Tuning a nanobody against a 4-oxalocrotonate tautomerase family enzyme

A glutamate on a helix, met by both CDR1 and CDR3 of the starting nanobody, marks this largely helical site on a bacterial enzyme of the 4-oxalocrotonate tautomerase family. All structures and binding effects here are computed, not measured, and may be mistaken.

Target: MPFVNLKLVKGQTTSEQKKLIIEGITDLIVNIMGRDRNFTVITIDELEKDQWAIGGETFDHLSFEKRIVSFVNIKVSKGTTNPNEMERMMKATKELMISILGTCDETSYFIIDELNPDGWGFDGMSMSERNKG

Starting binder: DVQLVESGGGLVQAGGSLRLSCAASGFISNSNMIYWGRQAPGKGREWVSGIMMVIGRTYYASSVKGRFTISRDNAKNTLYLQMNNLKPEDTALYYCATVASVSSPRGRLKQYWGQGTQVTVSS

Predicted complex (target, then binder):
């Protein structure tokens, strides 16, 4: 049941590359984290060149061609992950991005965000209520 | 050290088939991704097909889906690309690639490419 937010910089990726990234991240989540494919949701936000900064510099000054960036945030319930699968997810996602995009900037953050199951849910029900059993 | 050697390219008529091989050697045991790309003259590199090795899932660019099949011989570290119903626009240098850390598992991940094998599809 994870929710994924993927952030990219507009113009650094093609529609075909985005499609492959979505497929790959979904498959990693299903197979490494053991999540239900049908409830794995990914959204993509593309930011303008002046809305992404590294070391205080935006892509008005950073190399747009050499510094291909991404940010992946995966939301899951607290207590449903372990350090081994987190490490495996981070490595495999970086390998995927490099394979599709040719490079992946080292400043590309990957977060597994463990949420209180009372504070998130889907289809109008919290994860705490879904976990009754 | 990672070495990738492609073979099986050649000249084929439109509608024909070819099977490419990629022999991989060296330090690729930590890689989760191995794939085929291609480059036509005067064009940029195009991603074609890949295997996410840890899970065995295959992926295809839309331009080749349904015509090409990627597979791997687990025992031999050999990647294959079966190319069916070839079209003149498939003419390119085909190369296999992987992402690996050469010196240690905690080293920097880099792409490694083979020299490529030429595929030419006549109309």
């Amino acid at each position: 049941m994870p929710f994924v937010n993927l952030k990219l910089v507009k113009g650094q990726t093609t529609s075909e590359q985005k499609k492959l990234i979505i497929e790959g991240i979904t498959d990693l989540i299903v197979n490494i984290m053991g999540r239900d494919r049908n409830f794995t949701v990914i959204t993509i936000d593309e930011l303008e060149k002046d809305q992404w900064a590294i070391g205080g510099e935006t892509f008005d000054h950073l190399s747009f061609e050499k510094r291909i960036v991404s940010f992946v945030n995966i939301k899951v319930s607290k207590g449903t992950t372990n350090p081994n699968e987190m490490e495996r997810m981070m490595k495999a996602t970086k390998e995927l991005m490099i394979s599709i995009l040719g490079t992946c900037d080292e400043t590309s953050y990957f977060i597994i965000d463990e949420l209180n199951p009372d504070g998130w849910g889907f289809d109008g029900m919290s994860m705490s209520e879904r976990n009754k059993g | 050290d990672v070495q990738l050697v492609e073979s099986g390219g050649g000249l084929v008529q439109a509608g024909g088939s070819l099977r490419l091989s990629c022999a991989a050697s060296g330090f690729i045991s930590n890689s989760n991704m191995i794939y085929w790309g291609r480059q036509a003259p005067g064009k940029g590199r195009e991603w074609v097909s890949g295997i996410m090795m840890v899970i065995g899932r295959t992926y295809y660019a839309s331009s080749v889906k349904g015509r090409f099949t990627i597979s791997r011989d687990n025992a031999k570290n050999t990647l294959y690309l079966q190319m069916n119903n070839l079209k003149p626009e498939d003419t390119a240098l085909y190369y296999c690639a992987t992402v690996a850390s050469v010196s240690s598992p905690r080293g920097r991940l880099k792409q490694y490419w083979g020299q490529g094998t030429q595929v030419t599809v006549s109309s």

Numbering runs sequentially along each chain rather than following an antibody scheme. All mutations are in the binder.

Step 1. Asn32Thr with Gln111Leu improves predicted binding. In CDR1, Thr32 keeps asparagine's hydrogen bonds to target Glu95 and, with its methyl group, adds packing against target Ala92. In CDR3, Leu111 stays against target Gly102 but gives up glutamine's hydrogen bond to the backbone of target Ile98. Either mutation could be responsible, and both enter the working design.

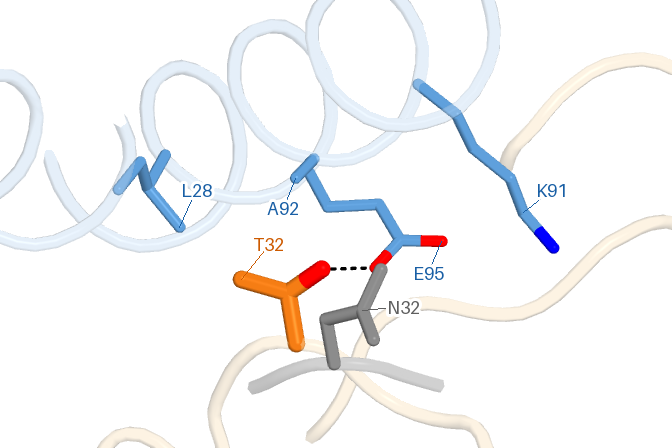
Asn32Thr, with the old side chain gray, the new one orange, and target Leu28, Lys91, Ala92 and Glu95 blue. These views use one predicted model apiece and draw its polar contacts as dashes; the description keeps to bonds found in a majority of the models.

Step 2. With Thr32Arg and Leu109Ile, binding is expected to decrease. Ile109 in CDR3 meets target Lys94, Glu95 and Ile98 just as leucine does. Arg32, despite its complementary charge, only grazes Glu95 and loses threonine's hydrogen bonds, making it the likelier cause. Neither is kept.

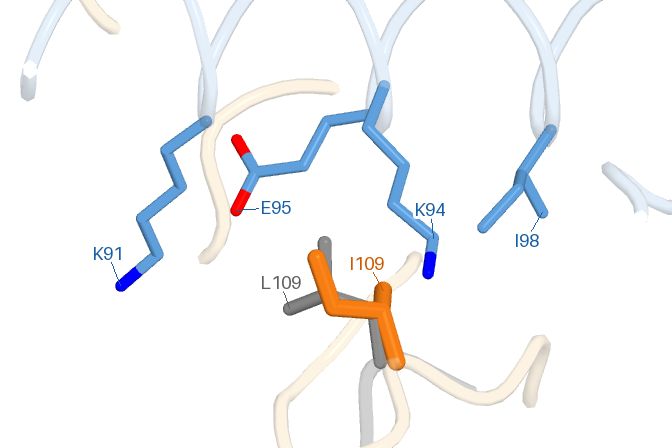
Leu109Ile beside target Lys91, Lys94, Glu95 and Ile98.

Step 3. The binder with Thr32Asn is predicted to roughly match the working design. This reversion retains only the backbone hydrogen bond to target Glu95, so threonine's additional contacts seem to matter little, and the gain in step 1 probably owes more to Leu111. Thr32 stays.

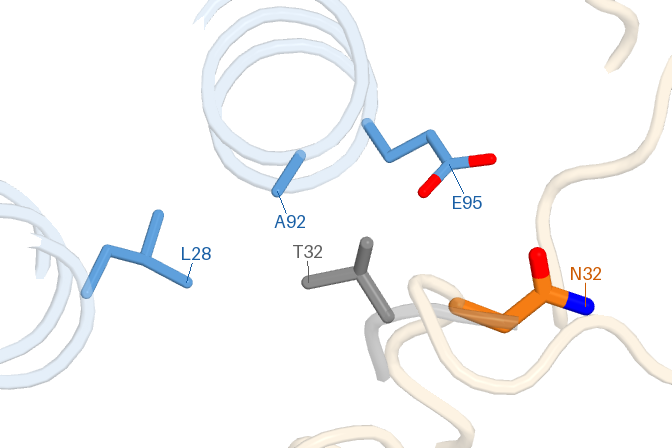
Thr32Asn beside target Leu28, Ala92 and Glu95.

Step 4. In the Val99Thr variant, modelled recognition of the target is poorer. Val99 in CDR3 rests against target Glu95 and Ile98, while threonine holds only Ile98. The two side chains are similar in shape, which suggests that a hydroxyl is a poor substitute for a methyl here. Valine stays.

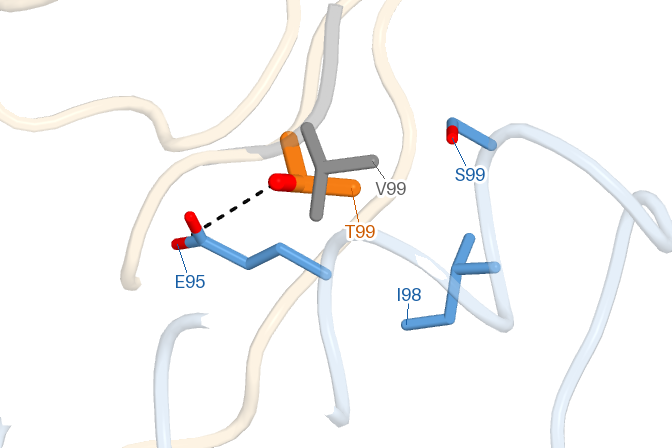
Val99Thr beside target Glu95, Ile98 and Ser99.

Step 5. Tyr35His with Leu111Trp is predicted to weaken binding greatly. In the working design, CDR1's Tyr35 touches target Ser99 and Leu111 touches target Gly102. The variant cannot be placed reliably on the target, so there are no new contacts to interpret. The pair is dropped.

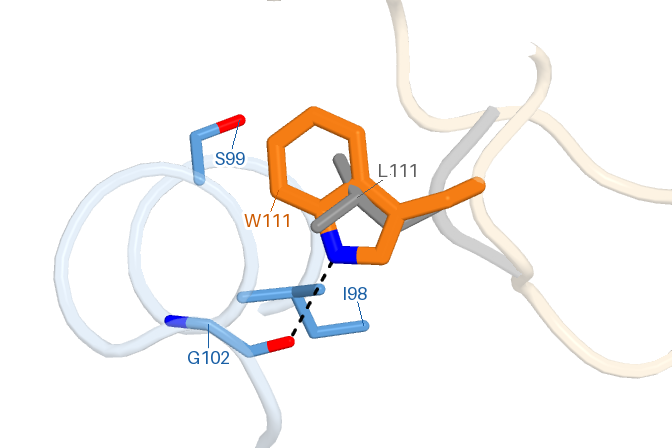
Leu111Trp with target Ile98, Ser99 and Gly102.

Step 6. Next is Val99Tyr. Predicted call: sharply reduced binding. No dependable bound arrangement emerges. Plausibly, an aromatic ring is too large for the space valine fills beside target Glu95 and Ile98. Val99 remains.

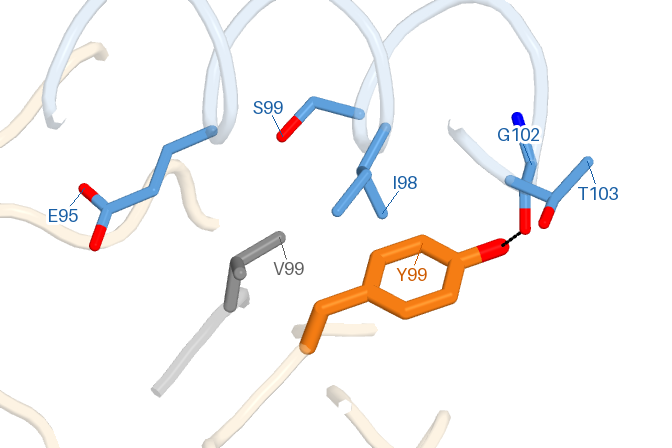
Val99Tyr with target Glu95, Ile98, Ser99 and Gly102.

Step 7. Arg108Tyr with Leu111Phe greatly weakens predicted binding. Arg108 in CDR3 lightly brushes target Glu106, whereas tyrosine finds no lasting partner. Phe111 reaches target Ile98 as well as Gly102. Lost charge attraction or excess bulk could be at fault, but the contacts don't explain so large a drop. Both are discarded.

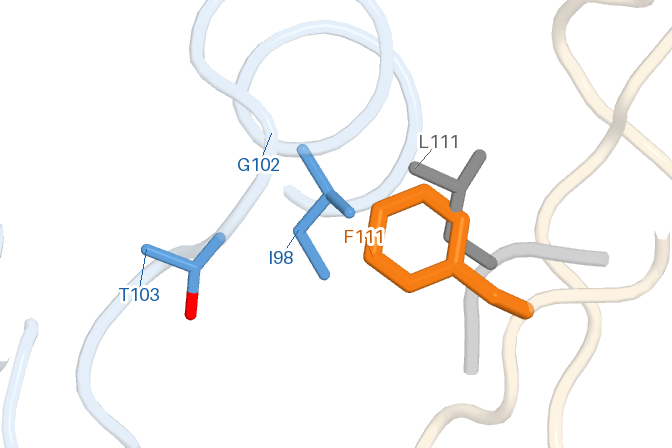
Leu111Phe beside target Ile98, Gly102 and Thr103.

Step 8. With Met52Tyr, binding is expected to fall far below the working design. Met52 in CDR2 lies across target Gly24, Asp27 and Leu28, and tyrosine retains only Leu28. Binder Thr32 also loses its contact with target Ala92 and a hydrogen bond to Glu95, though new contacts form elsewhere. Flexible methionine probably follows this helix surface better than a rigid ring, and it stays.

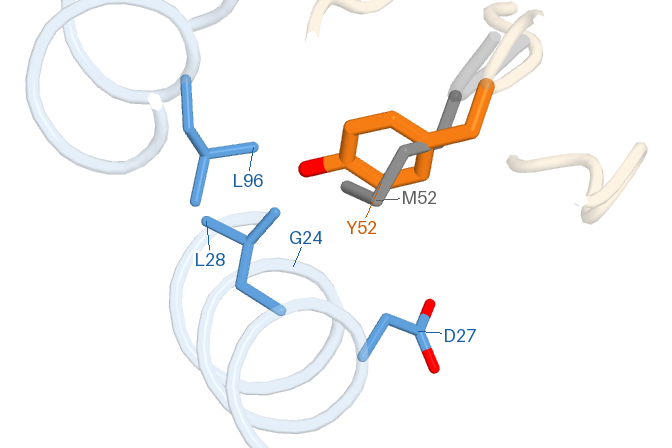
Met52Tyr beside target Gly24, Asp27, Leu28 and Leu96.

Step 9. The binder with Arg57Leu and Leu109Gly is predicted to underperform the working design. Leu57 in CDR2 still touches target Asp27 but cannot form arginine's salt bridge. Gly109, lacking a side chain, surrenders most of leucine's packing along target Lys94, Glu95 and Ile98. Either loss could matter, and neither mutation is kept.

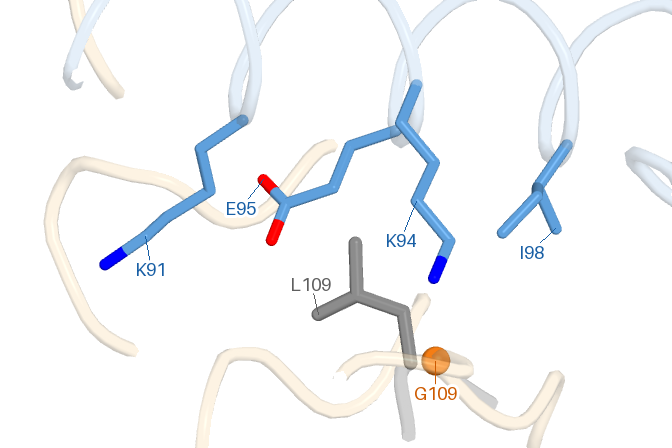
Leu109Gly beside target Lys91, Lys94, Glu95 and Ile98.

Step 10. In the Tyr35His variant, modelled recognition is better. Where tyrosine simply leans on target Ser99, the smaller histidine also hydrogen-bonds to it. Binder Met33 and Trp47 gain packing against target Leu96 and Ile100, respectively, suggesting a snugger fit. His35 joins the working design, and the drop in step 5 now points to Trp111 or to the combination.

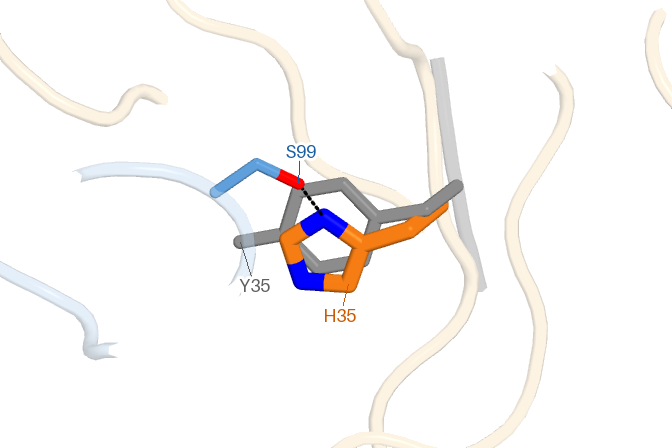
Tyr35His beside target Ser99.

Step 11. Ile55Arg with Leu109Val is predicted to weaken binding severely. Ile55 in CDR2 sits against target Asp27 and Asn31, whereas arginine ends up by target Arg37, where the like charges probably repel. Val109 trades target Lys94 and Glu95 for Ala92. The whole binder shifts, and its Thr32 loses the hydrogen bonds to target Glu95. The two effects can't be separated, and both mutations are dropped.

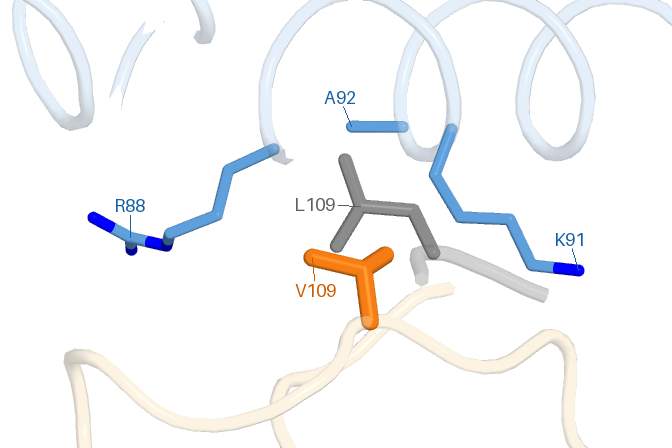
Leu109Val near target Arg88, Lys91 and Ala92, with the old binder laid onto the new pose.

Step 12. Next is Ile55Val with Arg57Pro. Predicted call: about the same binding. Val55 keeps target Asn31 but lets go of Asp27, while Pro57 touches Asp27 without a salt bridge. That bridge looks dispensable, perhaps because removing Arg57 also relieves repulsion from target Arg37. This makes Gly109 the stronger suspect in step 9. The working design is unchanged.

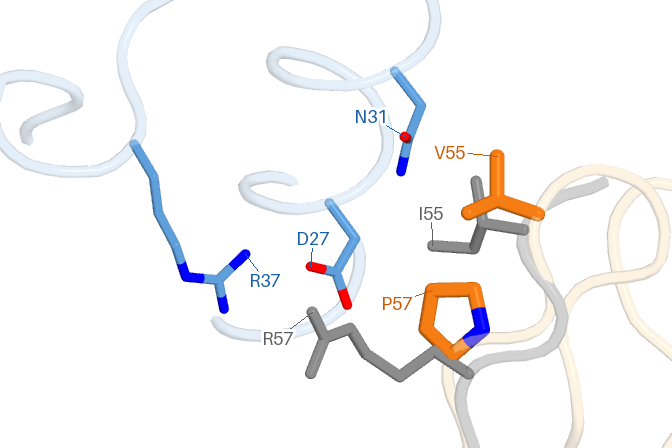
Arg57Pro and Ile55Val beside target Asp27, Asn31 and Arg37.

Step 13. Arg108Lys has essentially no effect on predicted binding. In the current working design, Arg108 forms a salt bridge with target Glu106. Lysine does likewise, so either positive side chain appears to serve. Arg108 stays.

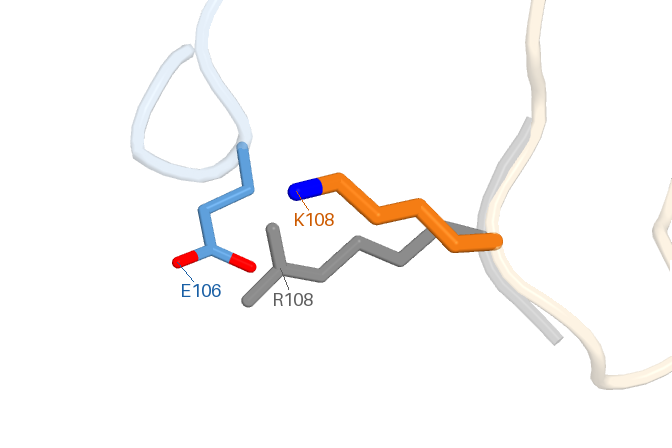
Arg108Lys beside target Glu106.

Step 14. With Val99Asn, binding is expected to decrease. Asparagine still touches target Glu95 and adds a hydrogen bond to its backbone, but loses valine's contacts with target Ile98 and Ser99. As with threonine, polarity seems a poor exchange for nonpolar packing, so valine is retained.

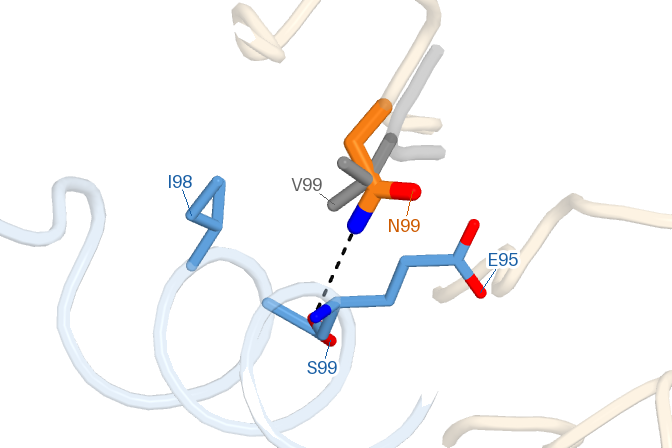
Val99Asn beside target Glu95, Ile98 and Ser99.

Step 15. In the Gly56Asp variant, modelled recognition is better. Neither residue at this CDR2 position makes a persistent target contact, although binder Asn30 regains a backbone hydrogen bond to target Lys91 that was lost in step 1. The local contacts don't explain the gain, and an effect on loop shape or charge balance is only a guess. Asp56 is kept.

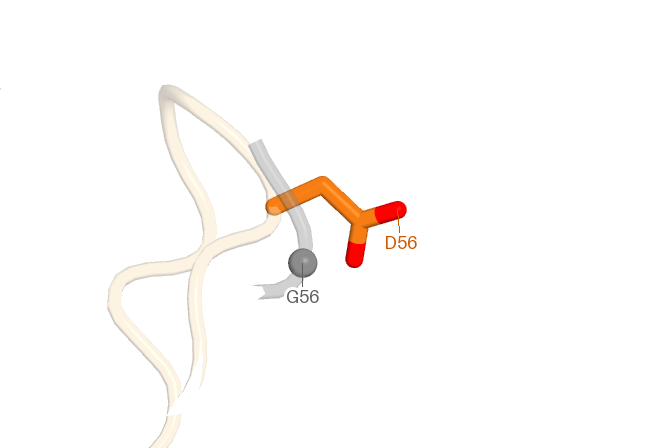
Gly56Asp, with no target residue near enough to draw.

The best design carries Asn32Thr, Tyr35His, Gly56Asp and Gln111Leu. It is predicted to bind far better than the start, with a confidently modelled interface.

Final binder: DVQLVESGGGLVQAGGSLRLSCAASGFISNSTMIHWGRQAPGKGREWVSGIMMVIDRTYYASSVKGRFTISRDNAKNTLYLQMNNLKPEDTALYYCATVASVSSPRGRLKLYWGQGTQVTVSS

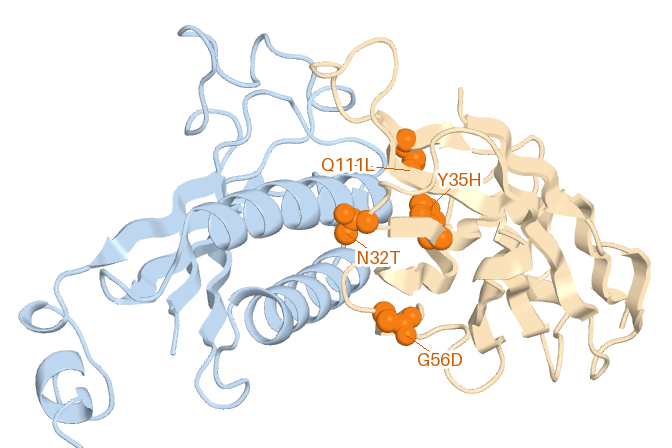
The final complex, with the target pale blue, the binder pale orange and the mutated side chains as orange spheres.

So what does this target want? Along the target stretch from Lys91 to Gly102, the predictions favor modestly sized binder side chains: threonine or asparagine at 32 with a backbone hydrogen bond to target Glu95, histidine at 35 to bond with target Ser99, valine at 99, and leucines at 109 and 111. Against the target helix bearing Gly24 and Leu28, they favor flexible Met52 on the binder, with Asp56 nearby but out of contact. Binder Trp47, Tyr59 and Ser62 also carry the interface but go untested.

Arginine and lysine serve equally at binder position 108, opposite target Glu106, and positions 55 and 57 tolerate valine and proline together. The predictions disfavor polar or bulky replacements at 99 and tyrosine at 52. Less certainly, since these appear only in paired mutations, they also argue against arginine at 32 or 55, aromatic rings at 108 or 111, and shrinking Leu109.